The starting design was an 86-residue minibinder set against ribosome maturation factor RimM from Clostridiaceae.

Target sequence: MKDFLNIGKISKFHGIKGDVKVIPLNKDMEDFDDLKEVMIEDTFYKITHIKYLNDKVILKLEGIESIDDTLKLKNKEVYIEKPEESELPEGVFYTSDIEGIEVYDEKSVFLGEVSEIIETGSNDVYWVKEPKEILIPAIDEIIVSISLEDNKMVIRPVAEWNYED

Starting binder: GKTRISEYMEKLIAKLVILITFLREILDEIKENGITEETKEAFIEVAKEIKKLLEELANNPDKRLIERLKEIFERILREFIELISQ

Folding the sequences together gives this model.
Amino acid sequence: MKDFLNIGKISKFHGIKGDVKVIPLNKDMEDFDDLKEVMIEDTFYKITHIKYLNDKVILKLEGIESIDDTLKLKNKEVYIEKPEESELPEGVFYTSDIEGIEVYDEKSVFLGEVSEIIETGSNDVYWVKEPKEILIPAIDEIIVSISLEDNKMVIRPVAEWNYED
Amino acid sequence: GKTRISEYMEKLIAKLVILITFLREILDEIKENGITEETKEAFIEVAKEIKKLLEELANNPDKRLIERLKEIFERILREFIELISQ
Repeated sequence: MKDFLNIGKISKFHGIKGDVKVIPLNKDMEDFDDLKEVMIEDTFYKITHIKYLNDKVILKLEGIESIDDTLKLKNKEVYIEKPEESELPEGVFYTSDIEGIEVYDEKSVFLGEVSEIIETGSNDVYWVKEPKEILIPAIDEIIVSISLEDNKMVIRPVAEWNYED
Repeated sequence: GKTRISEYMEKLIAKLVILITFLREILDEIKENGITEETKEAFIEVAKEIKKLLEELANNPDKRLIERLKEIFERILREFIELISQ
């Protein structure tokens, strides 16, 4: 079974040659540069051109050549196959891989799942909202391990967190 | 230099996040086990420190991040005020 990643939603056409405007789901728009293909409603479309306009991504899709061609794609979600050989640096993760990860402390107490990530430009914040709210700064003093294979993040128990200045 | 200022701001943000989590934990303790003078004082002291940090971070260029953390803090404060007003 192939894993697919939702990367955004088509909002409307762009220009007159069938380009489509995509509202990205994730804030990291540079990840689009290497994409060759997207899936929309179980149909794969080759990407022939990508450009960025403000906070939106403009895609040219092979076979979608006019405004009329784009109408069937409006408001549809855009997917890619998860890059298996995607080579983020060690310890760096896609937000889609961290969202939903189960969080435990070192005493094996289940704390919930990461439901949202607050990006800071440095050490992101992993936000567990249920069963109890925990904002977890992604720093070595707090994060013990992250295993995507086990869908498991281990943190130091909150009572042991230290913020000395 | 510039690197030292950036590292300082990163430490303040991490401290803010940790203190917000502590504040949430104190509130949860109060909800579960009732308010005591000790938990009330602990909540107020942590909240004061958070307010001080938010003032220090007022000029942080990532205004959206700071506003988002402030919103979370203010929600926790509102819950506390509602709890003690019963």

Binder helix 1 laid Val17, Ile18, Thr21 and Phe22 across a hydrophobic target surface that included Leu135, Pro137 and Trp161. Helix 3 placed Ile72 against target Trp127 and Leu135, and salt bridges bordered the patch. All structures and binding outcomes here were computed, not measured. Each mutant of the binder was compared with its parent, the best design up to that point.

The p.Leu19Phe, p.Arg64Gln, p.Leu65Lys mutant was predicted to bind about as well as the parent, which was retained. Phe19 in helix 1 lost leucine's contact with target Tyr163. In helix 3, Gln64 removed a positive charge near target Lys27, while Lys65 packed against target Thr120 as leucine had. Any relief of repulsion brought no net gain.

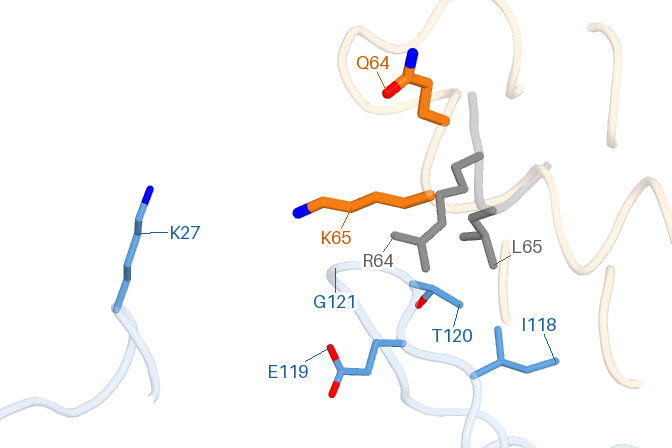
Mutations p.Leu65Lys and p.Arg64Gln near target Lys27 and Thr120, with old side chains gray, new ones orange and target residues blue. Dashes in these pictures mark polar contacts in a single prediction; the text goes by what most predictions agree on, which may be fewer bonds.

Together, p.Glu25Ala and p.Leu69Asn greatly weakened predicted binding, and no reliable pose emerged. Glu25 in helix 1 had rested on target Val158, while Leu69 in helix 3 had grazed target Ile118 and Leu135. A polar amide at 69 may have suited these nonpolar neighbors poorly, although its effect was not isolated.

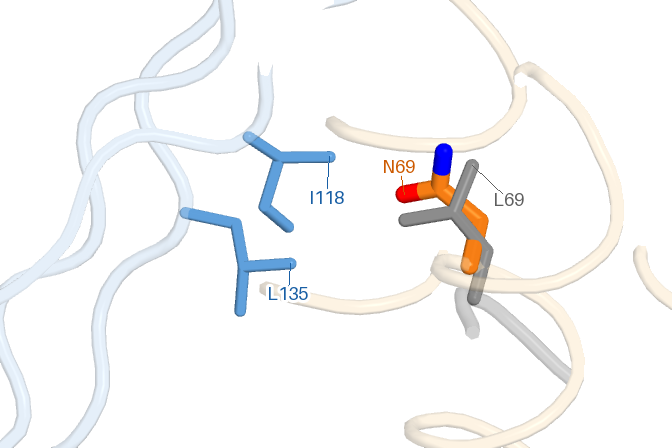
Mutation p.Leu69Asn beside target Ile118 and Leu135.

With p.Thr21Met and p.Arg75Tyr, the binder was expected to hold the target far less tightly. Met21 still touched target Ile134 and Trp161 but lacked threonine's hydrogen bond to the target Leu135 backbone. Tyr75, in helix 3, gave up the salt bridge to target Glu133. The pose shifted, and binder Val17, Ile18 and Ile20 lost packing, suggesting that one or both polar links had positioned the helices.

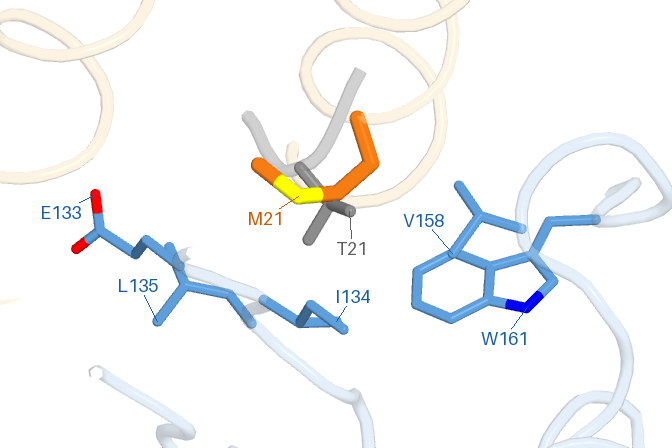
Mutation p.Thr21Met among target Ile134, Leu135 and Trp161.

Against the parent, the p.Lys15Glu, p.Phe22Ser, p.Ile72Met mutant was modelled as a much weaker binder, and its placement was uncertain. In helix 1, Lys15 had contacted target Tyr163, and Phe22 had covered target Val158, Trp161 and Tyr163. Serine offered little nonpolar surface, and flexible methionine may have fitted target Trp127 and Leu135 less well than branched Ile72.

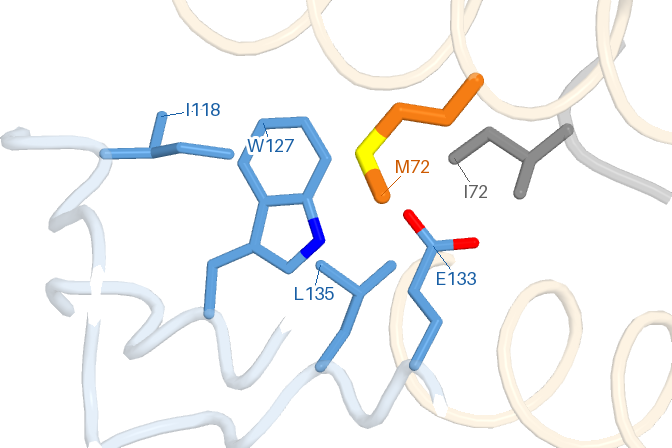
Mutation p.Ile72Met beside target Trp127 and Leu135.

The combination of p.Thr21Ile, p.Phe22Tyr and p.Ile72Leu sharply reduced predicted binding and left no credible pose. The changes at 22 and 72 were chemically conservative, though both lay against the hydrophobic patch. Isoleucine at 21 kept threonine's branching but lacked the hydroxyl needed to bond with the target backbone, one plausible cause.

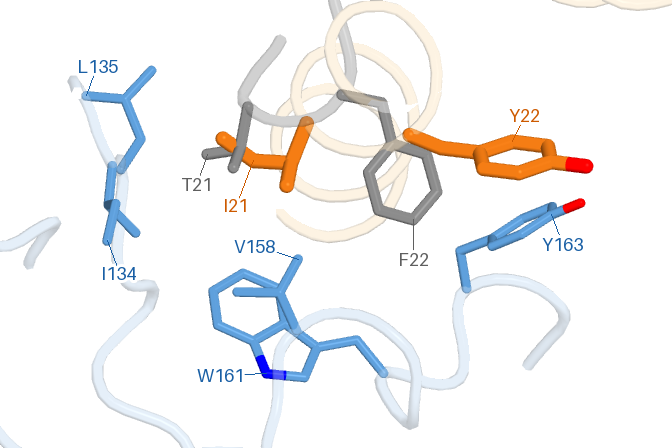
Mutations p.Thr21Ile and p.Phe22Tyr near target Leu135, Trp161 and Tyr163.

The p.Gly1Ser, p.Leu19Asn mutant was computed to bind more tightly and became the parent. Neither residue at the N-terminal position had a stable target contact, and Asn19 gave up leucine's packing on target Tyr163. That contact thus appeared dispensable, but the contacts did not explain the gain.

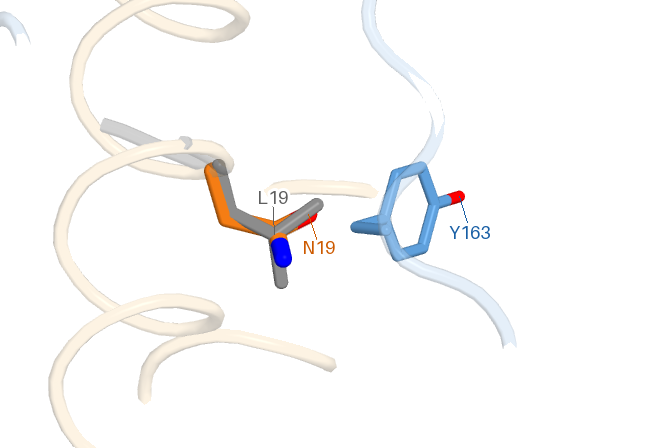
Mutation p.Leu19Asn beside target Tyr163.

Relative to this new parent, the p.Val17Arg, p.Ile72Tyr, p.Ile76Gln mutant was predicted to bind far more weakly and could not be placed reliably. Val17 had nestled against target Val125, Leu135 and Pro137, an unpromising site for a long, charged side chain. In helix 3, tyrosine added bulk where Ile72 had met target Trp127, while Ile76 had only brushed target Glu133.

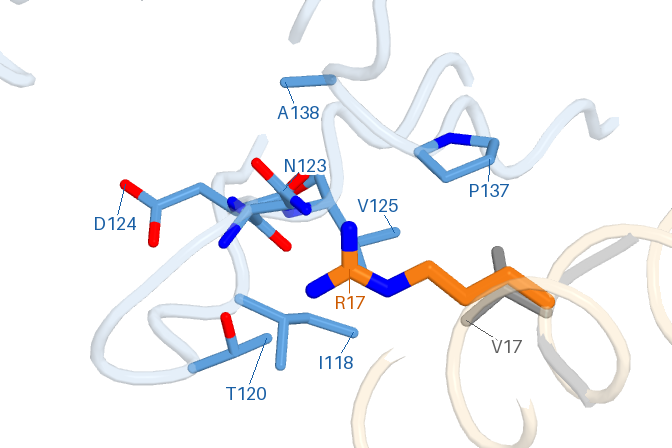
Mutation p.Val17Arg, overlaid on the earlier design's pose, near target Val125 and Pro137.

Introducing p.Val17Trp, p.Thr21Trp and p.Leu69Ile severely weakened modelled binding, again without a dependable pose. Two large rings replaced small side chains that had faced target Leu135 and its neighbors, probably crowding the interface and forfeiting the Thr21 hydrogen bond. Position 69 had made only glancing contact.

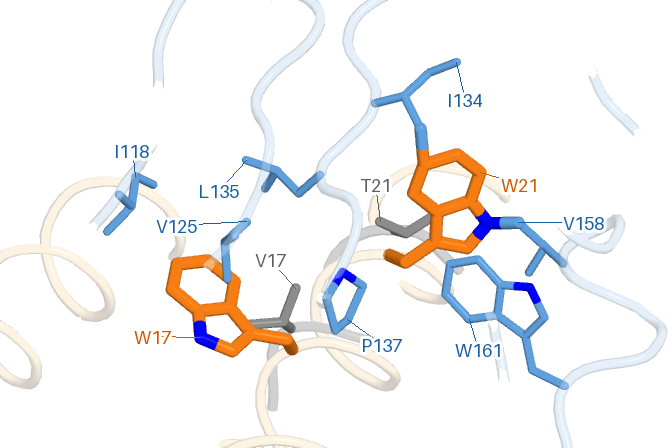
Mutations p.Val17Trp and p.Thr21Trp among target Val125, Leu135, Pro137 and Trp161.

Carrying p.Glu10Arg and p.Ala14Lys in helix 1, the binder was expected to bind much less tightly. Arg10 touched target Ser122 as glutamate had. Lys14 packed on target Ile139, whereas alanine had only skimmed that residue and target Pro137. A charge beside this nonpolar surface may have been costly, but the contacts revealed no clear cause.

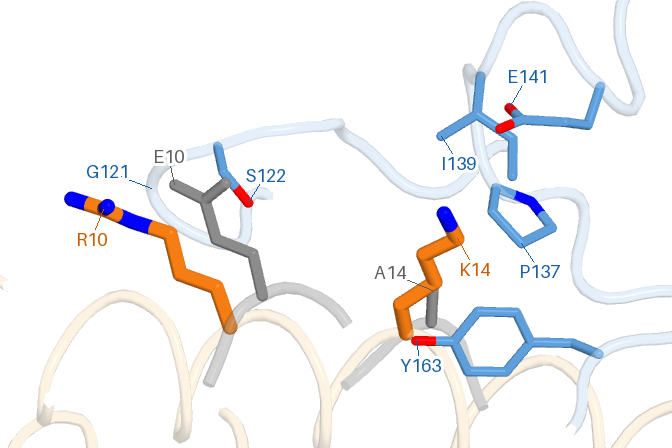
Mutations p.Ala14Lys and p.Glu10Arg near target Ser122, Pro137 and Ile139.

The p.Glu10Val, p.Asp28Asn, p.Arg64Ala mutant was predicted to bind about as well as the parent, which stayed in place. Val10 maintained the contact with target Ser122, Asn28 in helix 1 remained at the fringe of target Lys132, and position 64 had no persistent partner before or after. These three charges appeared jointly expendable.

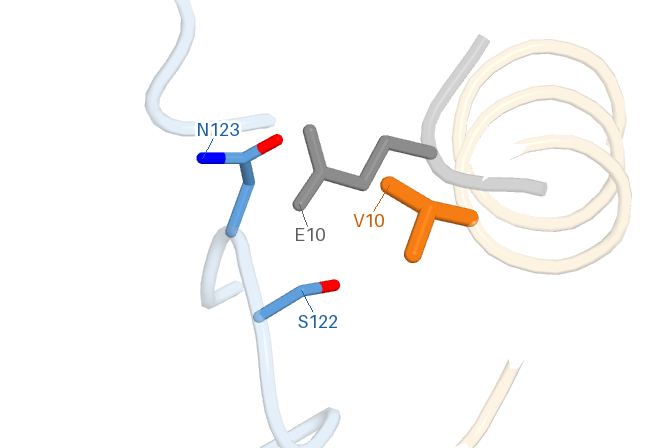
Mutation p.Glu10Val beside target Ser122 and Asn123.

Together, p.Ile13Val, p.Glu25Gln and p.Leu65Lys strengthened predicted binding, and all were carried forward. In helix 1, the smaller Val13 packed on target Thr120 and Ser122, where isoleucine had made no lasting contact. Gln25 and Lys65 preserved contacts with target Val158 and Thr120, respectively, although binder Lys15 lost a salt bridge to target Asp165. A closer fit against the Thr120 loop may have helped, but no single mutation could be credited.

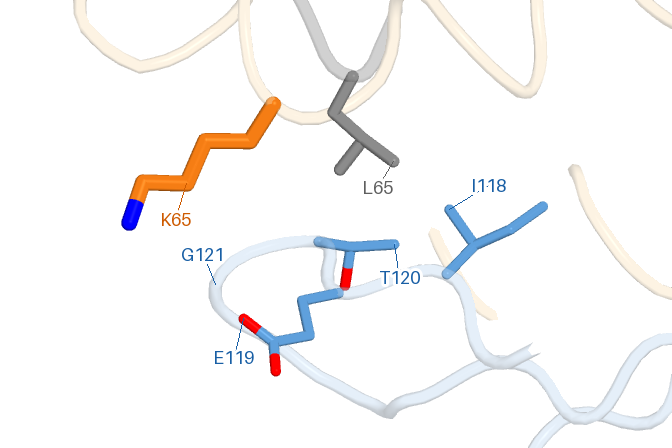
Mutation p.Leu65Lys beside target Ile118, Glu119 and Thr120.

The helix 1 mutant p.Lys15Leu, p.Ile18Phe, p.Asp28Tyr was computed to bind less tightly than the updated parent. Leu15 exchanged target Tyr163 for Asp165, Phe18 extended isoleucine's contacts to target Ile139 and Asn162, and Tyr28 packed on target Lys132 and hydrogen-bonded to the target Glu133 backbone. However, binder Lys11 and Ala14 lost target Tyr163, and Thr21 lost target Ile134. The added bulk may have disturbed the existing fit.

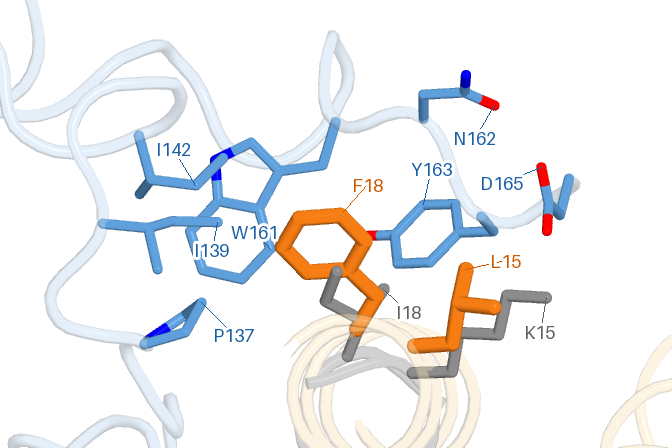
Mutations p.Ile18Phe and p.Lys15Leu near target Ile139, Trp161, Tyr163 and Asp165.

The p.Ser6Glu, p.Phe22Lys mutant and the parent were modelled as binding about equally, so the parent was kept. Position 6 in helix 1 stayed clear of the target. Lys22 only grazed target Trp161, where phenylalanine had packed on both it and target Val158, and binder Ile18 lost target Pro137. The ring therefore seemed nonessential, suggesting that the earlier Ser22 and Tyr22 mutants may have suffered from their accompanying mutations.

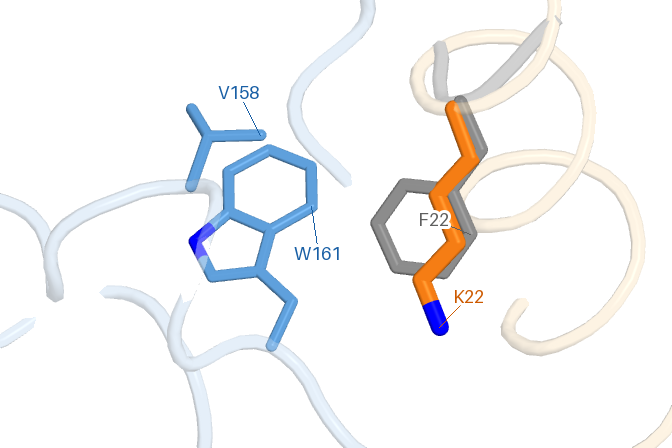
Mutation p.Phe22Lys beside target Val158 and Trp161.

The pair p.Lys11Arg and p.Arg68Lys left predicted binding essentially unchanged and was not adopted. Arg11 in helix 1 stayed on target Tyr163 but lost the salt bridge to target Asp165. Lys68 in helix 3 lost the bridge to target Glu116, retained target Ile118 and reached target Trp127. Either the bridges contributed little or the new packing offset their loss.

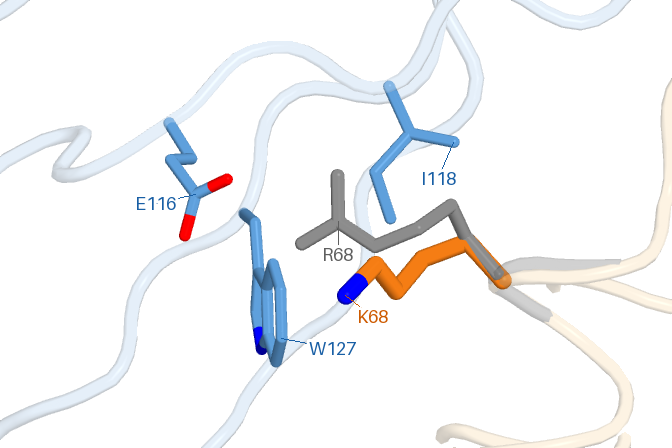
Mutation p.Arg68Lys among target Glu116, Ile118 and Trp127.

With p.Glu10Asp, p.Leu69Tyr and p.Arg75Leu, the binder was expected to bind far less tightly. Asp10 added a hydrogen bond to target Ser122, and Tyr69 pressed on target Ile118, Thr120 and Val125, which leucine had touched lightly. Leu75 lost the salt bridge to target Glu133, and binder Val13 left target Thr120. Crowding at 69 or the missing bridge could have outweighed the new contacts.

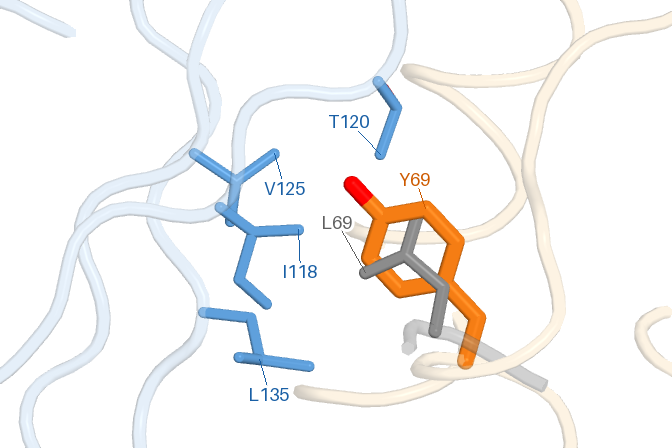
Mutation p.Leu69Tyr among target Ile118, Thr120, Val125 and Leu135.

The best design overall carried p.Gly1Ser, p.Ile13Val, p.Leu19Asn, p.Glu25Gln and p.Leu65Lys. It was predicted to bind better than the starting design, with a confidently modelled interface.

Final binder: SKTRISEYMEKLVAKLVINITFLRQILDEIKENGITEETKEAFIEVAKEIKKLLEELANNPDKRKIERLKEIFERILREFIELISQ

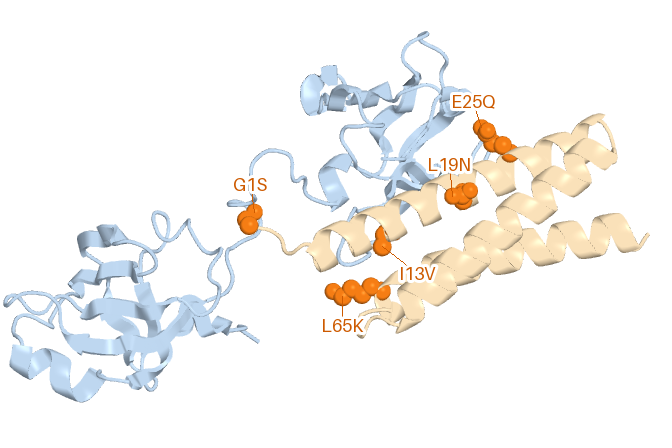
The final complex, with the target pale blue, the binder pale orange and side chains that differ from the start as orange spheres.

The predictions favored a binder with compact aliphatic side chains on the target's hydrophobic patch: Val17 against Val125, Leu135 and Pro137, Ile18 against Pro137, Ile142 and Trp161, and Ile72 against Trp127 and Leu135. They also favored binder Thr21, hydrogen-bonded to the target Leu135 backbone, and Arg75, paired with target Glu133. Every mutant altering one of these positions, or Ala14 or Leu69, fared worse, though always alongside other mutations. Val13 against the target's Thr120 loop accompanied a gain, and binder positions 10, 19, 22, 25, 64 and 65 accepted some substitutions. The changes to avoid were added bulk or charge at 14 and 17, larger rings at 18 and 69, and loss of the polar links at 21 and 75, even when new contacts formed elsewhere.